Interviewer: This site mixes greasy side chains with charged ones, and covering the first risks stripping water from the second. It lies on a domain of human CEMIP, and the binder is a nanobody.

The target sequence: NDFAYIEVDGKKYPSSEDGIQVVVIDGNQGRVVSHTSFRNSILQGIPWQLFNYVATIPDNSIVLMASKGRYVSRGPWTRVLEKLGADRGLKLKEQMAFVGFKGSFRPIWVTLDTEDHKAKIFQVVPIPVVKKKKL

The starting nanobody: QVQLVESGGGLVQPGGSLRLSCAASGFTFSSYDMTWVRQAPGKGPEWIAYIYSGGDTMRDDSTKGRFTISRDNAKNTLYLQMTSLKPEDTALYYCARGLDEWSPFDYRGPGTQVTVSS

The two are predicted to dock like this:
Amino acid sequence: NDFAYIEVDGKKYPSSEDGIQVVVIDGNQGRVVSHTSFRNSILQGIPWQLFNYVATIPDNSIVLMASKGRYVSRGPWTRVLEKLGADRGLKLKEQMAFVGFKGSFRPIWVTLDTEDHKAKIFQVVPIPVVKKKKL
Amino acid sequence: QVQLVESGGGLVQPGGSLRLSCAASGFTFSSYDMTWVRQAPGKGPEWIAYIYSGGDTMRDDSTKGRFTISRDNAKNTLYLQMTSLKPEDTALYYCARGLDEWSPFDYRGPGTQVTVSS
Repeated sequence: NDFAYIEVDGKKYPSSEDGIQVVVIDGNQGRVVSHTSFRNSILQGIPWQLFNYVATIPDNSIVLMASKGRYVSRGPWTRVLEKLGADRGLKLKEQMAFVGFKGSFRPIWVTLDTEDHKAKIFQVVPIPVVKKKKL
Repeated sequence: QVQLVESGGGLVQPGGSLRLSCAASGFTFSSYDMTWVRQAPGKGPEWIAYIYSGGDTMRDDSTKGRFTISRDNAKNTLYLQMTSLKPEDTALYYCARGLDEWSPFDYRGPGTQVTVSS
């Protein structure tokens, strides 16, 4: 199945718009607290909306991201991935899936998968609540 | 006070070249990523090129390699070398300071106008 979605503890969070979808999980309780999409027009220019959104995410949050359809895979918005723990100088392919963290350290479970056809991450996060991400 | 002041714009014929400069003051220039952005009349802002504090760069594919971003940390100056200019490159070009926290481009200059016309 080529549809993009994020799944947390069995609940799916799909997106109907091409671009990037984001799900935020409270790292203390493990609850999903936000699900938002950023369409390509936001990602192509100066990505004010994306950076403002991420700036408001509380510390100790798990941040899941996944591409939907043809997304903008280059530009300043990709710096958000590094701020959430991805390696510097990354190159995104036609699809991406990401499990990141907003906080003062980089957990070992931070993961980026980027591929031309399908990107997928299955992850169990070892904190008080078990978390899984599936694209 | 953070200040960014662009210069080097002007009127140029198609096919010409310009080098834009951005003089920075009021912050530790070498510690920040920097970017060039342009805005044509009636359009939203469009990033052109981005340079990390460490010197690595990213460029927008739409310029097809015609524009090169660089920096001179000793002079606190950001540059944009523009070649093979086309009428569609006509815009206000401004530099902006990149991320040091979760703020997107937290400061920009007033810009310098580039006009490409016969």

Designer: Every structure and effect here comes from a predictive model, not measurement, and real binding may differ. Numbering is sequential along each chain.

Interviewer: What comes of Asp33 to Tyr in CDR1, Asp56 to Glu and Met58 to Val in CDR2, and Trp102 to Glu in CDR3?

Designer: This variant is as poor a predicted binder as the start, which remains the parent sequence. Neither can be placed reliably on the target.

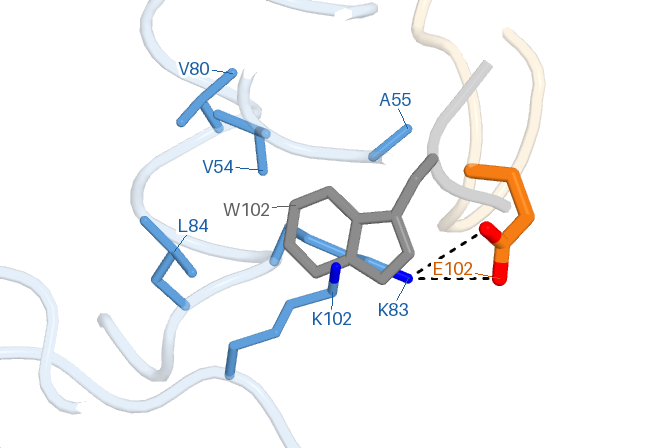
Trp102 to Glu, old side chain gray and new orange, with target residues including Val54, Val80 and Lys83 in blue. Throughout, dashed lines are the polar contacts of just the one model drawn; the text goes by what most predictions agree on, which may be fewer bonds.

Interviewer: And Ser31 to Asp, Ser53 to Asp, Gly54 to Ser, Leu99 to Phe and Asp100 to Pro?

Designer: Together they are predicted to improve binding, and they enter the parent sequence. CDR1 and CDR2 gain acids and CDR3 an aromatic ring, but the placement is still too uncertain for contacts to explain the gain.

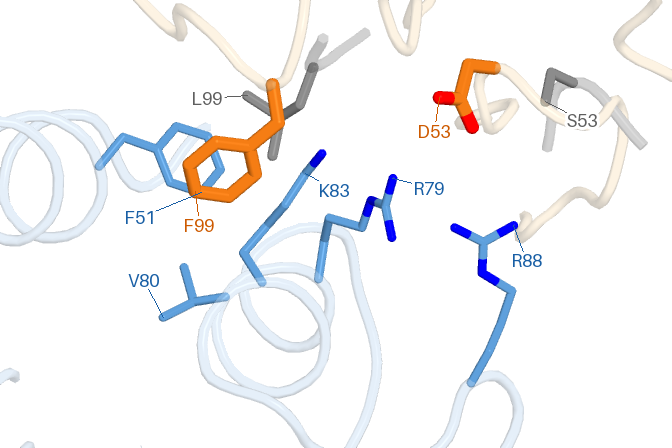
Leu99 to Phe and Ser53 to Asp, with target Phe51, Arg79 and Arg88.

Interviewer: What about Pro100 to Ser, Phe105 to Trp and Tyr107 to Ser, all in CDR3?

Designer: That variant comes out behind in the prediction and is dropped. With no dependable picture of the complex, the cause is unclear.

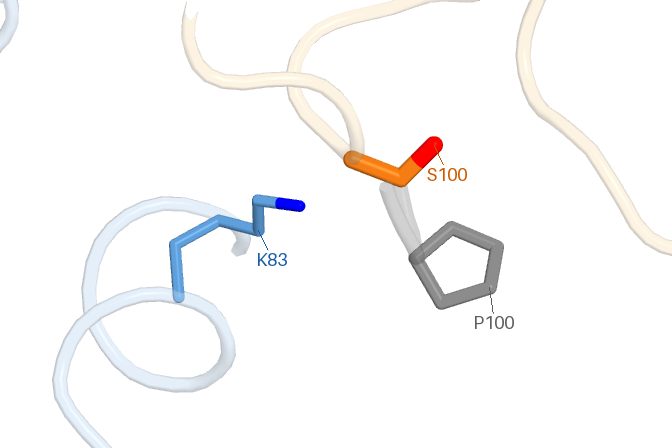
Pro100 to Ser near target Lys83, with the two binders superimposed.

Interviewer: Tyr50 to Trp and Met58 to Ser in CDR2, with Phe99 to Gln?

Designer: These are expected to reduce affinity, so the parent sequence stands. Positions 58 and 99 both turn polar, but there are no trustworthy contacts to interpret.

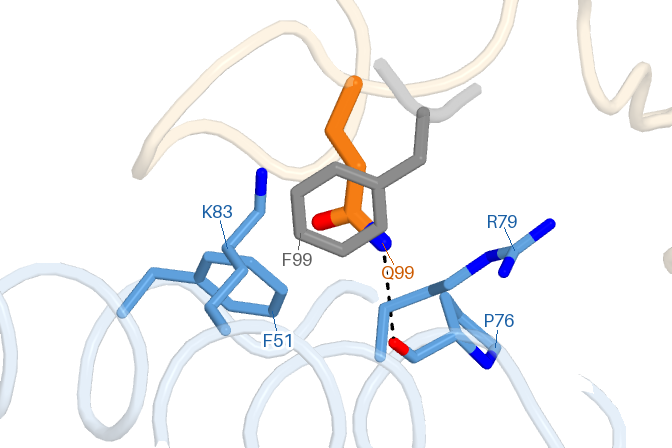
Phe99 to Gln among target Phe51, Pro76, Arg79 and Lys83, with the binders superimposed.

Interviewer: How do Tyr32 to His, Pro100 to Ser and Phe105 to Ala fare?

Designer: They make a far better predicted binder, which becomes the parent sequence. The nanobody now settles into a defined position, with its Phe99 against target Phe51, Val54, Arg79, Val80 and Lys83. Yet the new residues touch little: His32 has no lasting contact, Ser100 grazes target Ala55, and Ala105 grazes target Trp48 and Asn52. Shrinking residue 105 may give CDR3 room, though no substitution is isolated here.

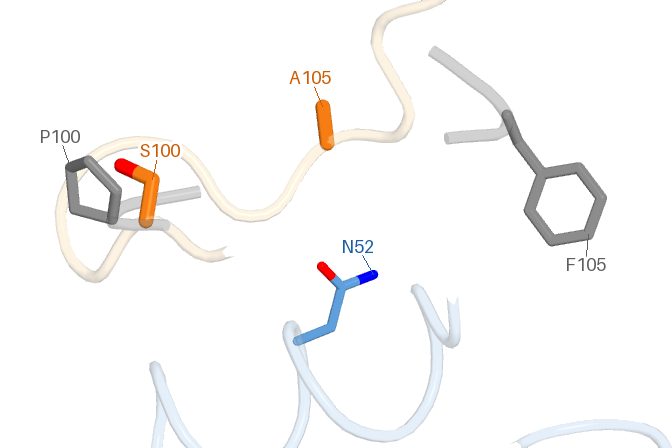
Phe105 to Ala and Pro100 to Ser with target Asn52, the binders superimposed.

Interviewer: What follows from Phe99 to Leu, Pro104 to Leu and Ala105 to Ile?

Designer: They are predicted to impair binding. Leu99 stays in the same patch but misses target Val54, suggesting that it fills the space less well than a ring. Leu104 rests against target Asn52 and Ala55 without proline's backbone hydrogen bond to Asn52, and Ile105 only brushes target Trp48. Binder Ser100 gains a backbone hydrogen bond to target Lys83, but binder Asp56 loses its salt bridge to target Arg88.

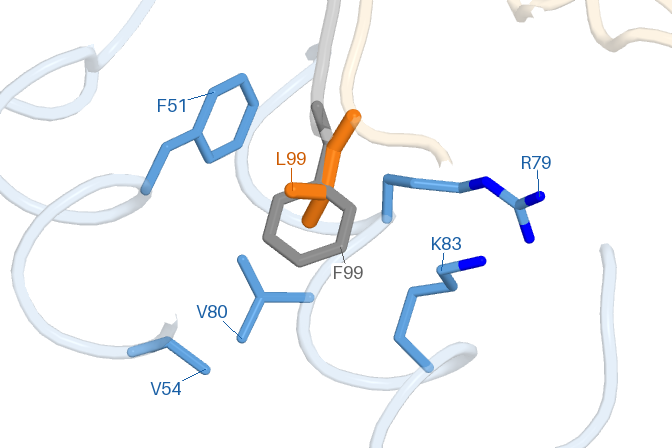
Phe99 to Leu, with target Phe51, Val54, Arg79, Val80 and Lys83.

Interviewer: And Thr35 to Met, Tyr52 to Lys, Met58 to Glu, Phe99 to Trp and Glu101 to Phe?

Designer: This variant falls far behind in the prediction, and its placement becomes unreliable. In the parent sequence, Tyr52 lies against target Arg79, Glu82 and Arg88 and hydrogen bonds to Glu82. A lysine beside those arginines could be repelled, but any of the other substitutions may share the blame.

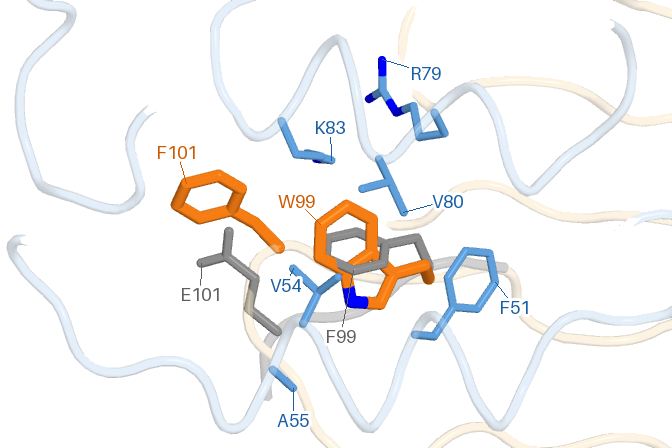
Phe99 to Trp and Glu101 to Phe, with target Phe51, Ala55 and Lys83.

Interviewer: What of Gly98 to Val, Pro104 to Tyr and Ala105 to Phe?

Designer: The result is a poorer predicted binder. Val98 meets target Phe51 more fully than glycine does, and Tyr104 lies against target Trp48 and Phe51. However, the backbone hydrogen bond to target Asn52 disappears, and Phe105 finds no stable partner. The added bulk may change how the loop sits.

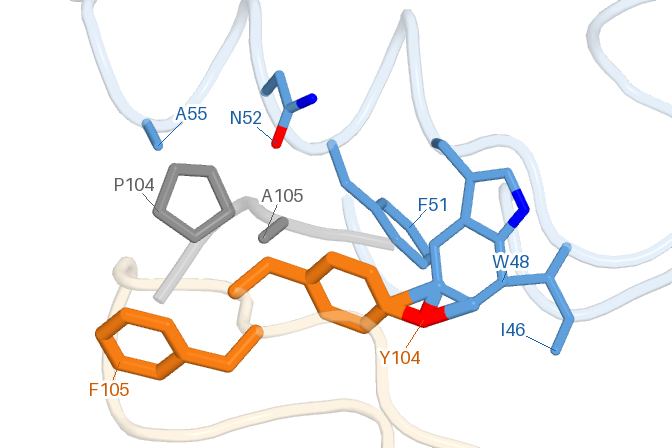
Pro104 to Tyr and Ala105 to Phe, with target Trp48, Phe51 and Asn52.

Interviewer: Suppose Pro104 to Tyr comes with only Thr35 to Ile, in CDR1?

Designer: Predicted binding is essentially unchanged, and the parent sequence stays. Ile35 keeps threonine's contact with target Ile46 and also reaches Pro76. Tyr104 trades the bond to target Asn52 for packing against Trp48, while binder Trp47 leaves target Gly45. Gains and losses may cancel.

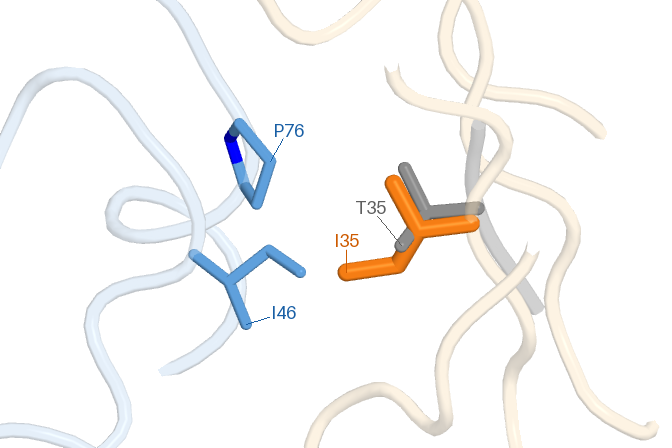
Thr35 to Ile, with target Ile46 and Pro76.

Interviewer: And Met58 to Phe alongside Pro104 to Tyr and Ala105 to Phe?

Designer: That combination is expected to reduce affinity sharply. Phe58 presses against target Arg74, Gly75 and Pro76, a stretch that methionine only skims. Tyr104 meets target Ala55 instead of bonding to Asn52, and Phe105 brushes target Trp48. The nanobody shifts: its Asp53 gains salt bridges to target Arg79 and Arg88, but its Tyr50 leaves Arg79 and its Tyr52 loses both packing and hydrogen bonding with target Glu82. The new ion pairs apparently cannot compensate.

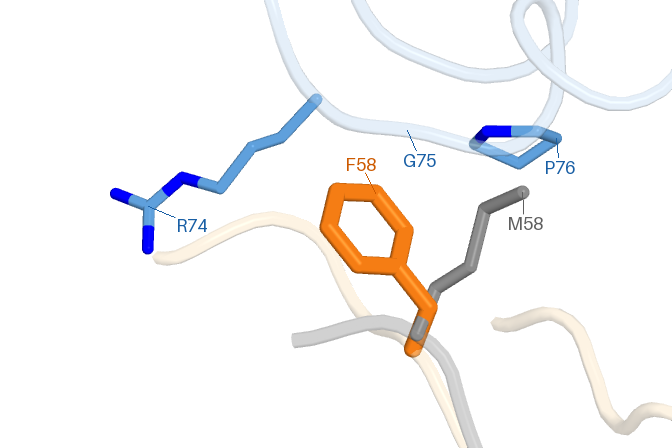
Met58 to Phe beside target Arg74, Gly75 and Pro76, with the binders superimposed.

Interviewer: What about Arg59 to Glu, Phe99 to Trp, Trp102 to Lys, Pro104 to Tyr and Ala105 to His?

Designer: They are expected to enhance affinity, and all enter the parent sequence. Trp99 keeps phenylalanine's contacts and adds target Ala55, so the larger ring plausibly covers the patch better. Here Tyr104 preserves the backbone hydrogen bond to target Asn52. Lys102 lightly touches target Asn52 and Ala55, whereas Trp102 has no stable contact; neither do Glu59 and His105. Binder Glu101 gains a salt bridge to target Lys83, while binder Trp47 leaves target Gly45. The credit belongs to the set.

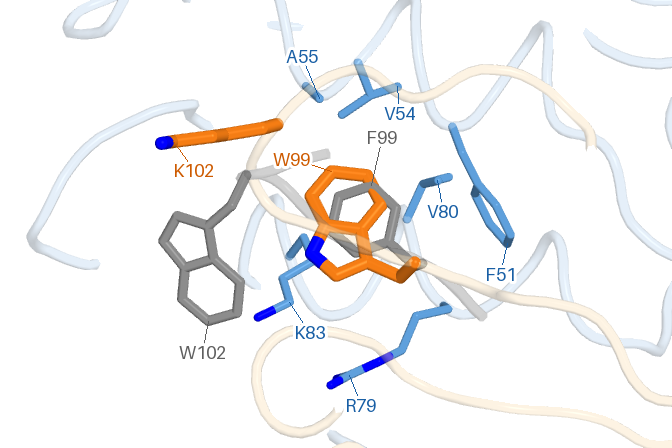
Phe99 to Trp and Trp102 to Lys, with target Phe51, Val54, Ala55 and Lys83.

Interviewer: What does Trp99 to Tyr do alone?

Designer: It comes out about level in the prediction, so tryptophan stays. Tyrosine touches the same target residues, suggesting that either ring suits this patch. The bonds from binder Glu101 and Tyr104 are lost, but binder Ser54 hydrogen bonds to target Arg88, and binder Trp47 and Tyr50 reach target Ile46 and Phe51, respectively.

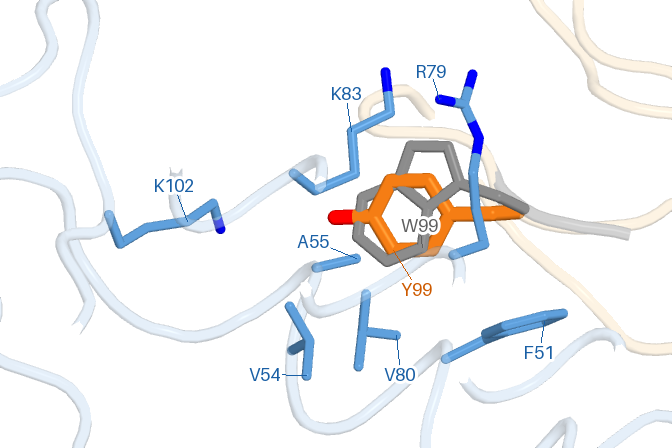
Trp99 to Tyr, with target Phe51, Val54, Ala55 and Val80.

Interviewer: And Thr35 to Met, Asp53 to Glu and Glu59 to Arg?

Designer: Expected affinity is much the same, and they are not kept. Met35 touches target Pro76 as well as Ile46, and Glu53 maintains the salt bridge to target Arg79, so either acid seems to serve. Arg59 gains a backbone hydrogen bond to target Arg74 and binder Arg108 meets target Trp48, but binder Tyr104 loses its bond to target Asn52.

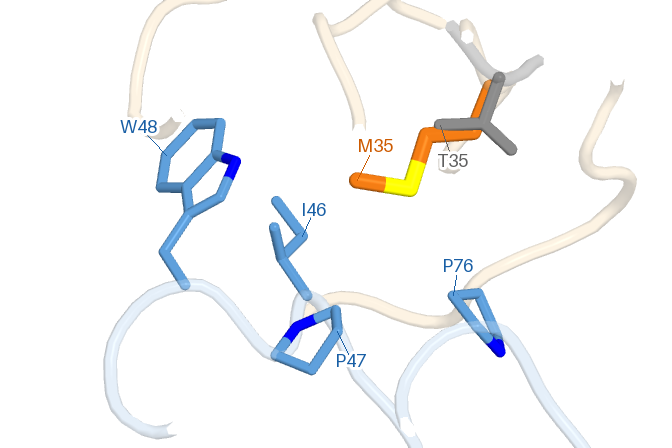
Thr35 to Met, with target Ile46, Pro47, Trp48 and Pro76.

Interviewer: How about Thr35 to Leu with Glu59 to Arg?

Designer: Predicted binding holds steady, as does the parent sequence. Leu35 contacts target Pro76 instead of Ile46, which binder Ala96 now touches. Like the glutamate it replaces, Arg59 makes no lasting contact.

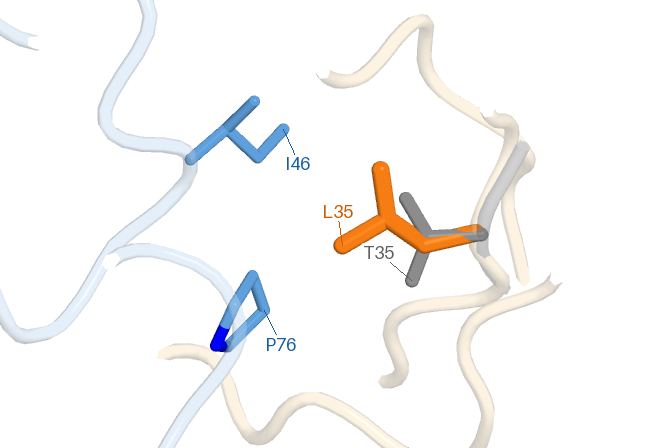
Thr35 to Leu, with target Ile46 and Pro76.

Interviewer: Which design is best overall?

Designer: The variant that brings in Trp99 together with Glu59, Lys102, Tyr104 and His105. It is a far better predicted binder than the start, although confidence in its interface is only moderate.

Its sequence: QVQLVESGGGLVQPGGSLRLSCAASGFTFSDHDMTWVRQAPGKGPEWIAYIYDSGDTMEDDSTKGRFTISRDNAKNTLYLQMTSLKPEDTALYYCARGWSEKSYHDYRGPGTQVTVSS

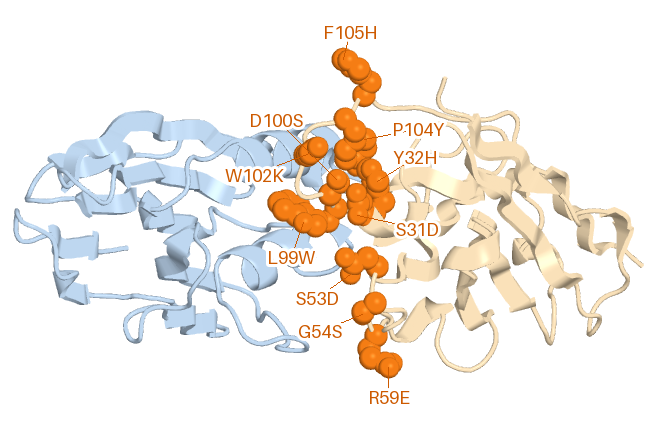
The final complex, with the target pale blue, the binder pale orange and side chains that differ from the start as orange spheres.

Interviewer: So what does this target want from a binder?

Designer: The predictions favor an aromatic ring at binder position 99, tryptophan or tyrosine, against the helical patch around target Phe51, Val54 and Val80. They also favor acids facing the nearby positive charges: binder Asp33 and Asp53 pair with target Arg79, Asp56 with target Arg88, Asp60 with target Arg74, and Glu101 with target Lys83.

Binder Tyr52 supplies packing and a hydrogen bond at target Glu82, and the backbone at binder position 104 engages target Asn52. Binder Trp47, Tyr50 and Met58 cover target Pro76, while binder Thr35 and Val37 cover target Ile46. Larger hydrophobic residues at 35 appear tolerated without benefit.

The combinations to avoid in these predictions put leucine or glutamine at 99, lysine at 52, or a bulky hydrophobic residue at 105, though each of those warnings rests on variants with several substitutions.